Scientist: The target is the helicase ATP-binding domain of the ATP-dependent RNA helicase DBP3 from Ajellomyces capsulatus: WPYLFAGRDVIGVAETGSGKTLAFGVPCIRKVLEINASHSSFRISAVIITPTRELAMQIHDQLVKFTPNGVGLACIYGGASKDDQRRALKKASVIVATPGRLKDFHSDESLNLKKVKYLVLDEADRMLDKGFEQDIKDIVSAMPSSRKRQTVMFTATWPISVRKLATTFMKEPVTV

The starting binder is a nanobody: EVQLVESGGGLVQAGGSLRLSCVASGITLEDELMAWYRQPPGNERDWVATILKKLKYYADSVKGRFTVSRDNAKNTLYLQMNSLEPEDTATYYCWDLDILIWGQGTLVTVSS

Numbering each chain sequentially, rather than by an antibody scheme, how does it sit?

Colleague: It lies against target helices and the P68 to G70 loop. Binder D98 and K53 form salt bridges with target R30 and E34 respectively, while binder W47, T50 and Y57 surround target P68. All structures and effects here are predicted, and none is measured.

Scientist: The first step combines L52Y, L55F, Y57F and D98E. On the target, the original residues touch R30 and E34 (from L52), A37 (from L55), L33 and P68 (from Y57), and R30 (from D98). What happens?

Colleague: Predicted affinity decreases sharply, so the starting design stays. No reliable pose emerges to show which substitution is responsible.

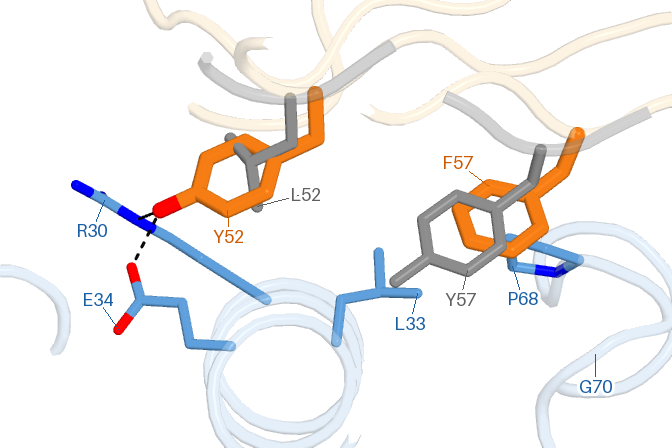
L52Y and Y57F near target R30, L33, E34 and P68, with old side chains gray, new ones orange and target residues blue. Dashes in these pictures mark polar contacts in a single prediction; some don't hold up in repeat predictions, and the text doesn't count them.

Scientist: What about K56T, where the lysine makes no lasting target contact?

Colleague: Predicted affinity is essentially unchanged, and K56 stays. Threonine makes no lasting contact either, which probably explains the tolerance, although binder D98 loses its packing against target R30.

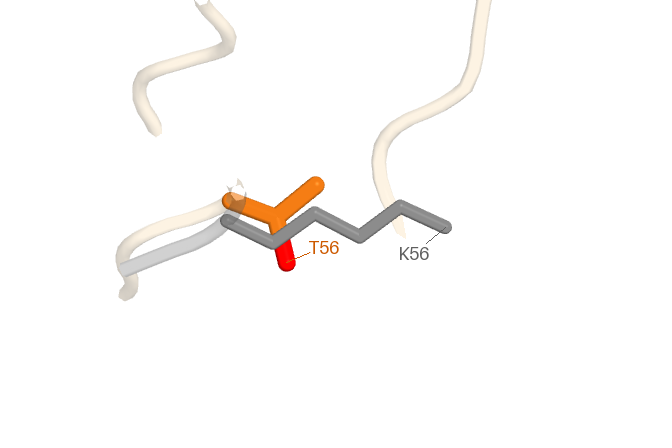
K56T, with no target residue close enough to draw.

Scientist: Next come E32Q, L52F, L55Q and I99N. Binder E32 grazes target R30, L52 meets target R30 and E34, L55 meets target A37, and I99 has no steady partner.

Colleague: Predicted affinity increases, making this the best design so far. F52 keeps leucine's contacts and also reaches target L33, while Q55 rests against that residue and hydrogen-bonds to its backbone. Binder Y57 gains contact with target G70, and binder Y58 a backbone hydrogen bond to target N69. Better coverage of target L33 may explain the gain, though no substitution is isolated.

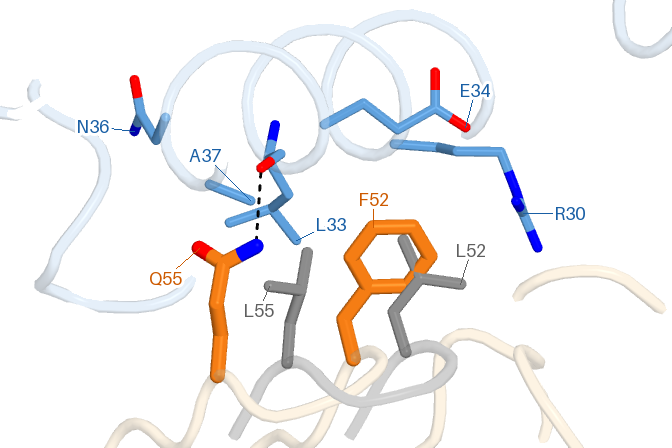
L52F and L55Q beside target R30, L33, E34 and A37.

Scientist: And Y57F? That tyrosine lies against target L33, P68 and G70.

Colleague: It is predicted to boost binding and is carried forward. Phenylalanine keeps the same partners, so the contacts don't explain the gain. Perhaps the hydroxyl is costly to bury on this largely nonpolar patch.

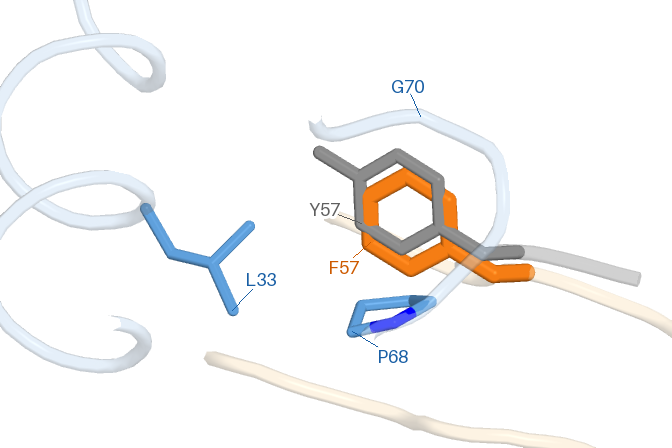
Y57F against target L33, P68 and G70.

Scientist: Take Q55I with F57L. Q55 bonds to target L33's backbone and now touches target A37; F57 covers target L33, P68 and G70.

Colleague: Predicted affinity is lower, so neither is kept. I55 touches target L33 and A37, but its side chain cannot hydrogen-bond. L57 reaches only target P68, and binder Y58 loses its bond to target N69. Any of these losses could contribute.

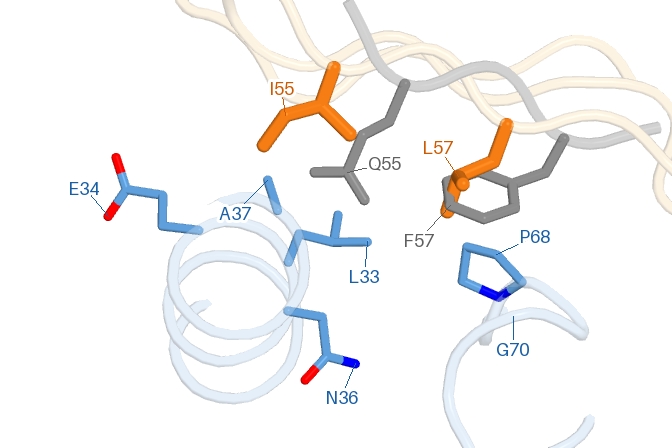
Q55I and F57L near target L33, A37, P68 and G70.

Scientist: How do binder L33T, L97F, D98E and L100D fare together? The old leucines touch target R30 (from L33), V26 (from L97), and W1 and L22 (from L100); D98 salt-bridges to target R30.

Colleague: They are predicted to diminish binding greatly and are dropped. The binder has no dependable placement. Making two contacting leucines polar may sacrifice hydrophobic packing, but the effects cannot be separated.

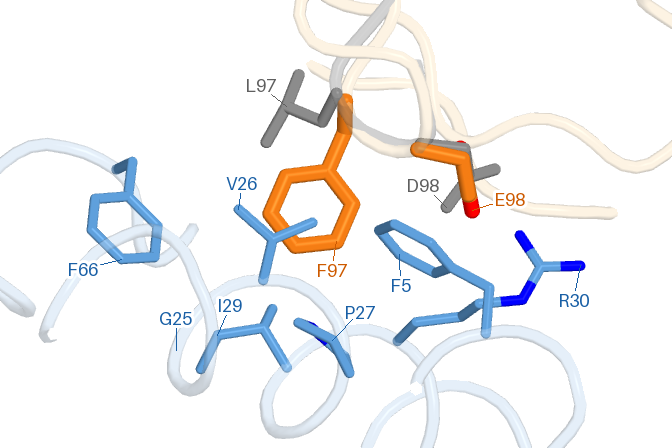
L97F and D98E, laid onto the earlier design's pose, near target F5, V26, R30 and F66.

Scientist: What of E30K with Q55L? Binder E30 has no steady contact, while Q55 bonds to target L33's backbone and touches A37.

Colleague: Predicted affinity decreases, and the pair is set aside. K30 finds no partner; L55 touches target L33 and A37 without the hydrogen bond. As with isoleucine, losing that bond is a plausible cause, though the charge reversal could matter too.

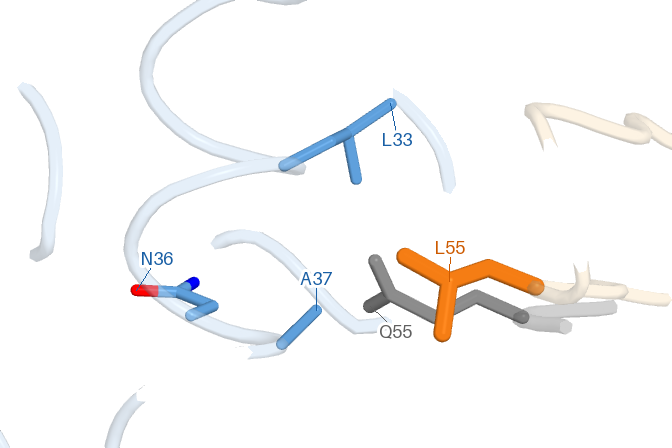
Q55L beside target L33, N36 and A37.

Scientist: Suppose F57->W, enlarging the ring that covers target L33, P68 and G70.

Colleague: Predicted affinity is far lower, so F57 remains. No convincing complex forms in the prediction, possibly because the indole is too bulky to fit between helix and loop.

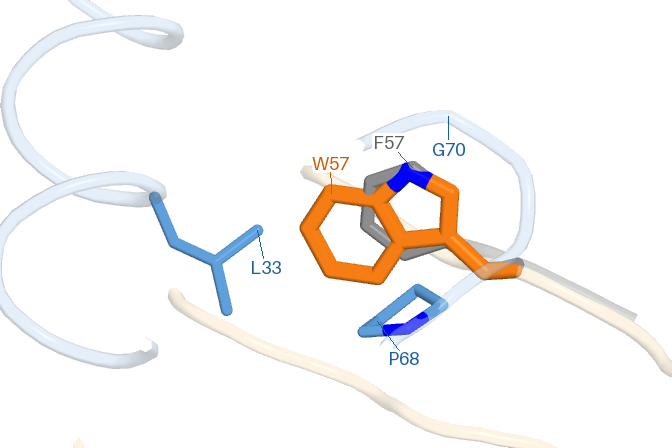
F57W near target L33, P68 and G70.

Scientist: Then Q55V with L100W? Q55 has its bond to target L33 and contact with A37, and L100 touches target W1 and L22.

Colleague: There is a large decrease in predicted affinity, and neither stays. The pose is uncertain. Valine cannot supply glutamine's hydrogen bond, and tryptophan may crowd its neighbours.

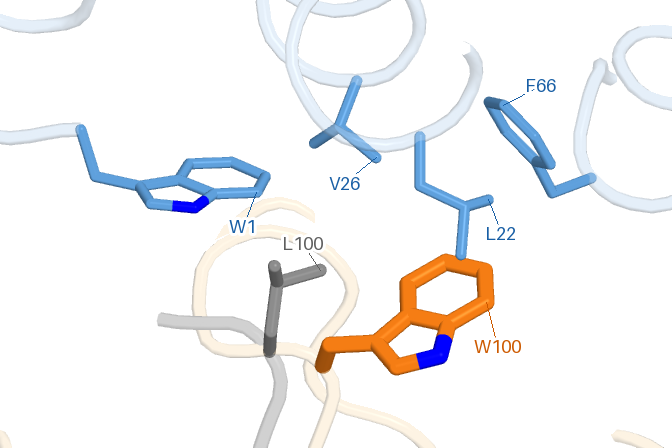
L100W near target W1, L22, V26 and F66.

Scientist: Binder F52 rests on target R30, L33 and E34. What does F52N do?

Colleague: It is predicted to diminish binding severely, so phenylalanine stays. There is no trustworthy pose, but small, polar asparagine probably cannot replace a ring covering leucine and the hydrocarbon stems of two charged residues.

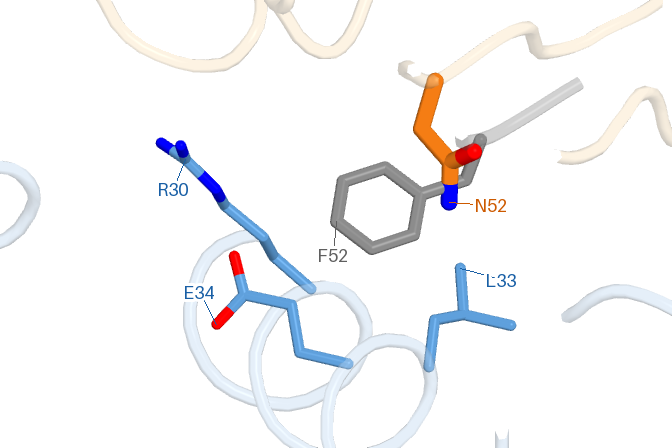
F52N beside target R30, L33 and E34.

Scientist: And Q32S, where glutamine only brushes target R30?

Colleague: Predicted affinity holds about level, and Q32 is retained. Serine makes no steady contact, suggesting that the light touch contributes little.

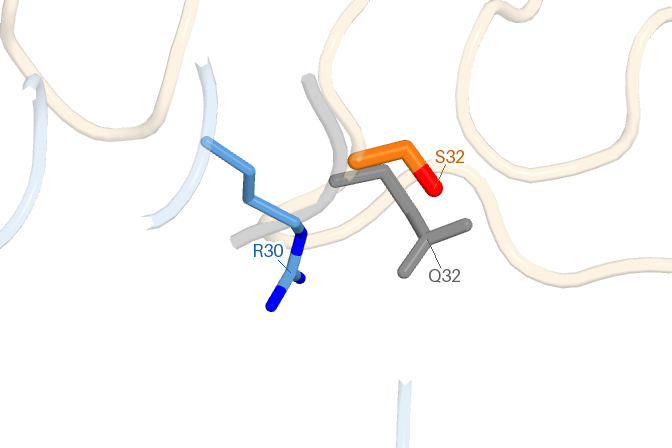
Q32S near target R30.

Scientist: This step pairs K53R with Y58T. K53 by now only skims target E34, and Y58 has a backbone hydrogen bond to target N69.

Colleague: Predicted affinity is higher, and this becomes the best design so far. R53 lies against target E34 and forms a salt bridge with it, despite approaching the like charge of target R30. T58 preserves the backbone bond. Arginine's reach and broad charged group may be the reason, but threonine could share the credit.

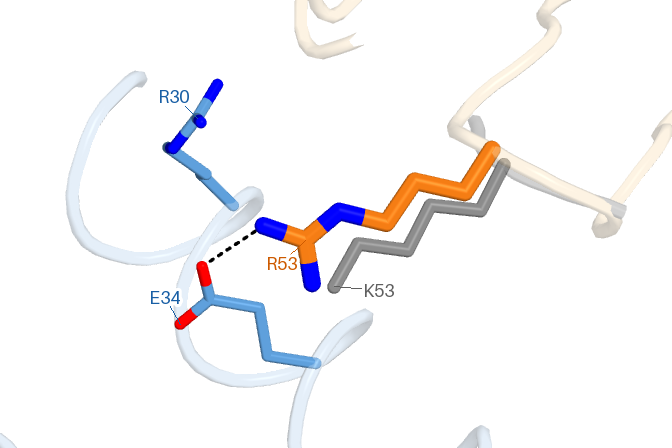
K53R beside target R30 and E34.

Scientist: What if F57Y restores the hydroxyl on the ring touching target L33, P68 and G70?

Colleague: Predicted affinity decreases, so F57 is kept. Tyrosine touches the same residues. This mirrors the earlier step and again suggests a cost for burying the hydroxyl.

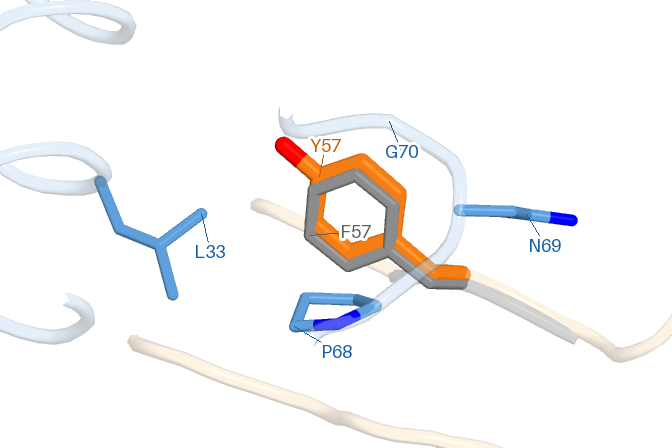
F57Y against target L33, P68, N69 and G70.

Scientist: The binder's own L33 leans on target R30. How does L33Y fare?

Colleague: Predicted affinity is much lower, and leucine stays. The variant cannot be placed with confidence; tyrosine may be too large for that space.

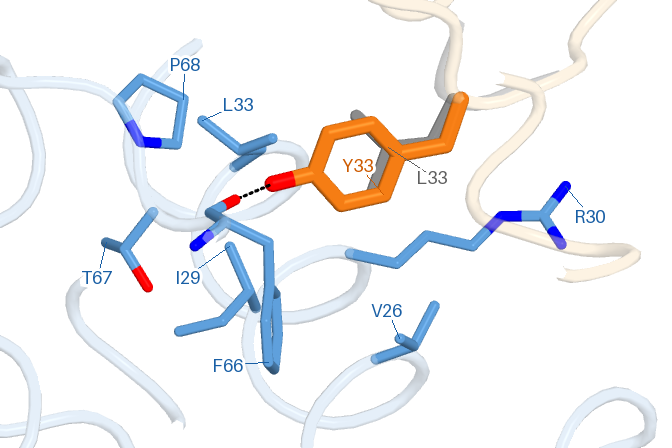
Binder L33Y among target V26, I29, R30, L33 and F66.

Scientist: Consider F52V with T58A. F52 covers target R30, L33 and E34, and T58 has the backbone bond to target N69.

Colleague: The pair is predicted to diminish binding sharply and is discarded. No clear pose results. Alanine can still make backbone bonds, so I suspect valine's short reach, though this step doesn't isolate it.

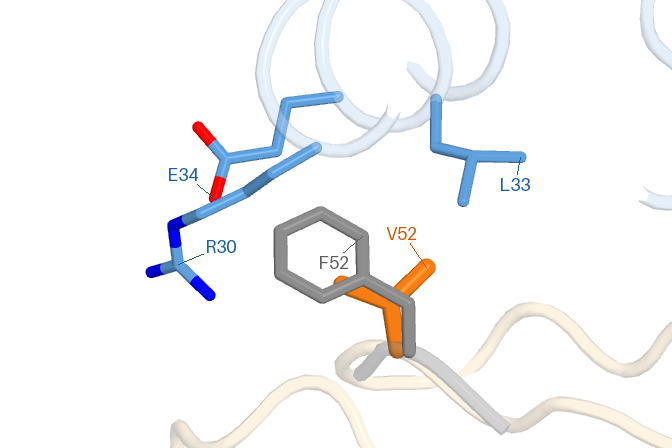
F52V near target R30, L33 and E34.

Scientist: Now T50I, R53Y, F57M and D98E. T50 touches target P68, and F57 target L33, P68 and G70. R53 pairs with target E34, while D98 pairs with target R30 and touches F5.

Colleague: Predicted affinity decreases steeply, and none is adopted. Without a credible pose the cause is unclear, although the substitutions alter both salt bridges and the packing around target P68 at once.

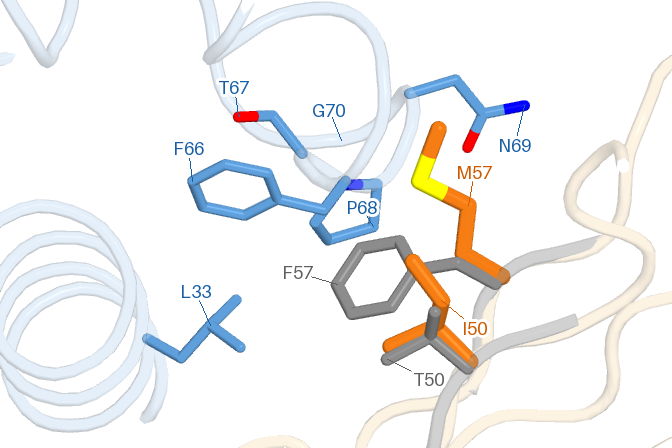
F57M and T50I, laid onto the earlier design's pose, near target L33, F66, P68 and G70.

Scientist: What about F52L, Q55L, K56I and F57Y? F52, Q55 and F57 all meet target L33 and also reach target E34, A37 and G70 respectively. K56 has no steady partner.

Colleague: Predicted affinity is far lower, leaving the best design so far unchanged. L52 retains only target R30, L55 only target A37, and Y57 loses target G70. I56 finds no partner, and binder T58 loses its bond to target N69. The accumulated losses probably loosen CDR2's hold.

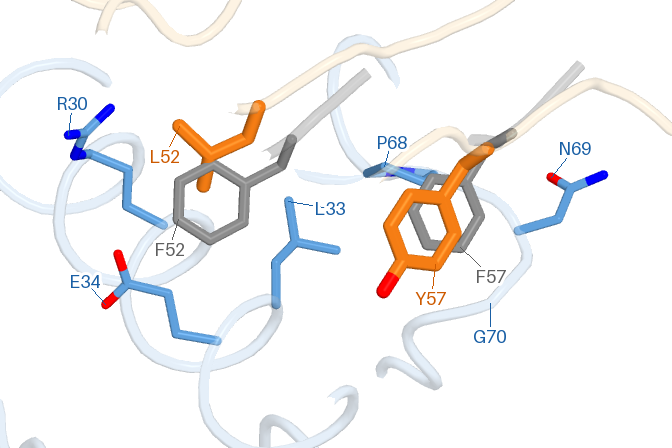
F57Y and F52L near target R30, L33, E34, P68 and G70.

Scientist: And Q32D with F52W? Q32 grazes target R30, while F52 covers target R30, L33 and E34.

Colleague: These are predicted to diminish binding greatly, and neither is kept. The binding mode is unresolved. Since position 32 tolerates serine, tryptophan's bulk seems the likelier cause, but aspartate may contribute.

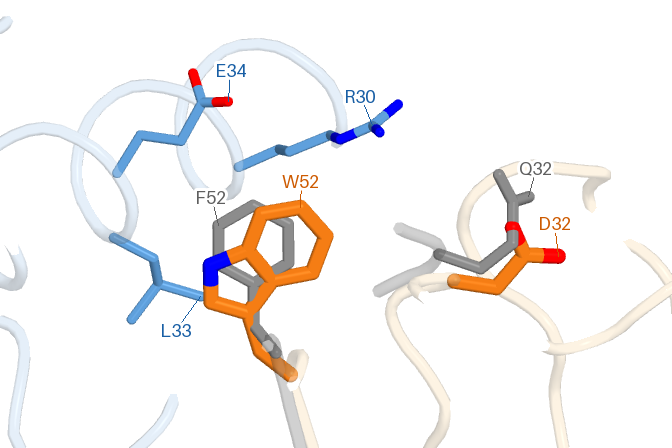
F52W and Q32D beside target R30, L33 and E34.

Scientist: Which design is best overall?

Colleague: The one carrying E32Q, L52F, K53R, L55Q, Y57F, Y58T and I99N. Its predicted affinity is far higher than the starting design's, and its interface is modelled with moderate confidence.

Its sequence is: EVQLVESGGGLVQAGGSLRLSCVASGITLEDQLMAWYRQPPGNERDWVATIFRKQKFTADSVKGRFTVSRDNAKNTLYLQMNSLEPEDTATYYCWDLDNLIWGQGTLVTVSS

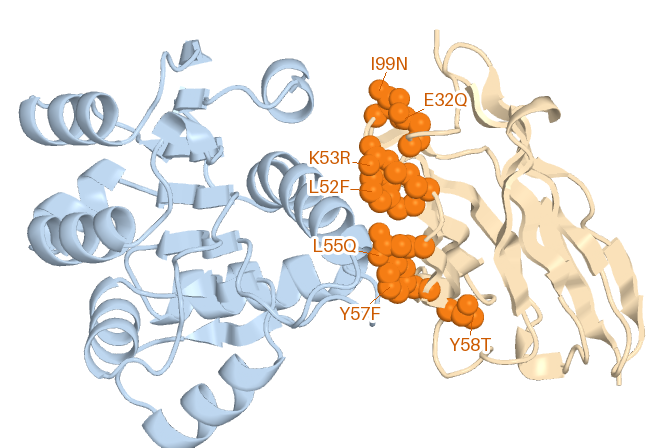
The whole final complex, with the target pale blue, the binder pale orange and side chains that differ from the start as orange spheres.

Scientist: So what does this target want from a binder?

Colleague: The predictions favor a CDR2 that encloses target L33, with phenylalanines at binder positions 52 and 57 and a hydrogen-bonding glutamine at 55. They also favor complementary charges: binder R53 against target E34, and binder D98 against target R30. In support, binder L33 rests on target R30, W47 and T50 on target P68, and W95 and L97 on target F66, while binder D31, Y37 and T58 add hydrogen bonds involving backbone atoms.

The clearest things to avoid are asparagine at binder position 52, tyrosine or tryptophan at 57, and tyrosine at 33. From combined substitutions only, the predictions also disfavor aliphatic residues or tryptophan at 52, hydrophobic residues at 55, glutamate at 98, and replacing L100.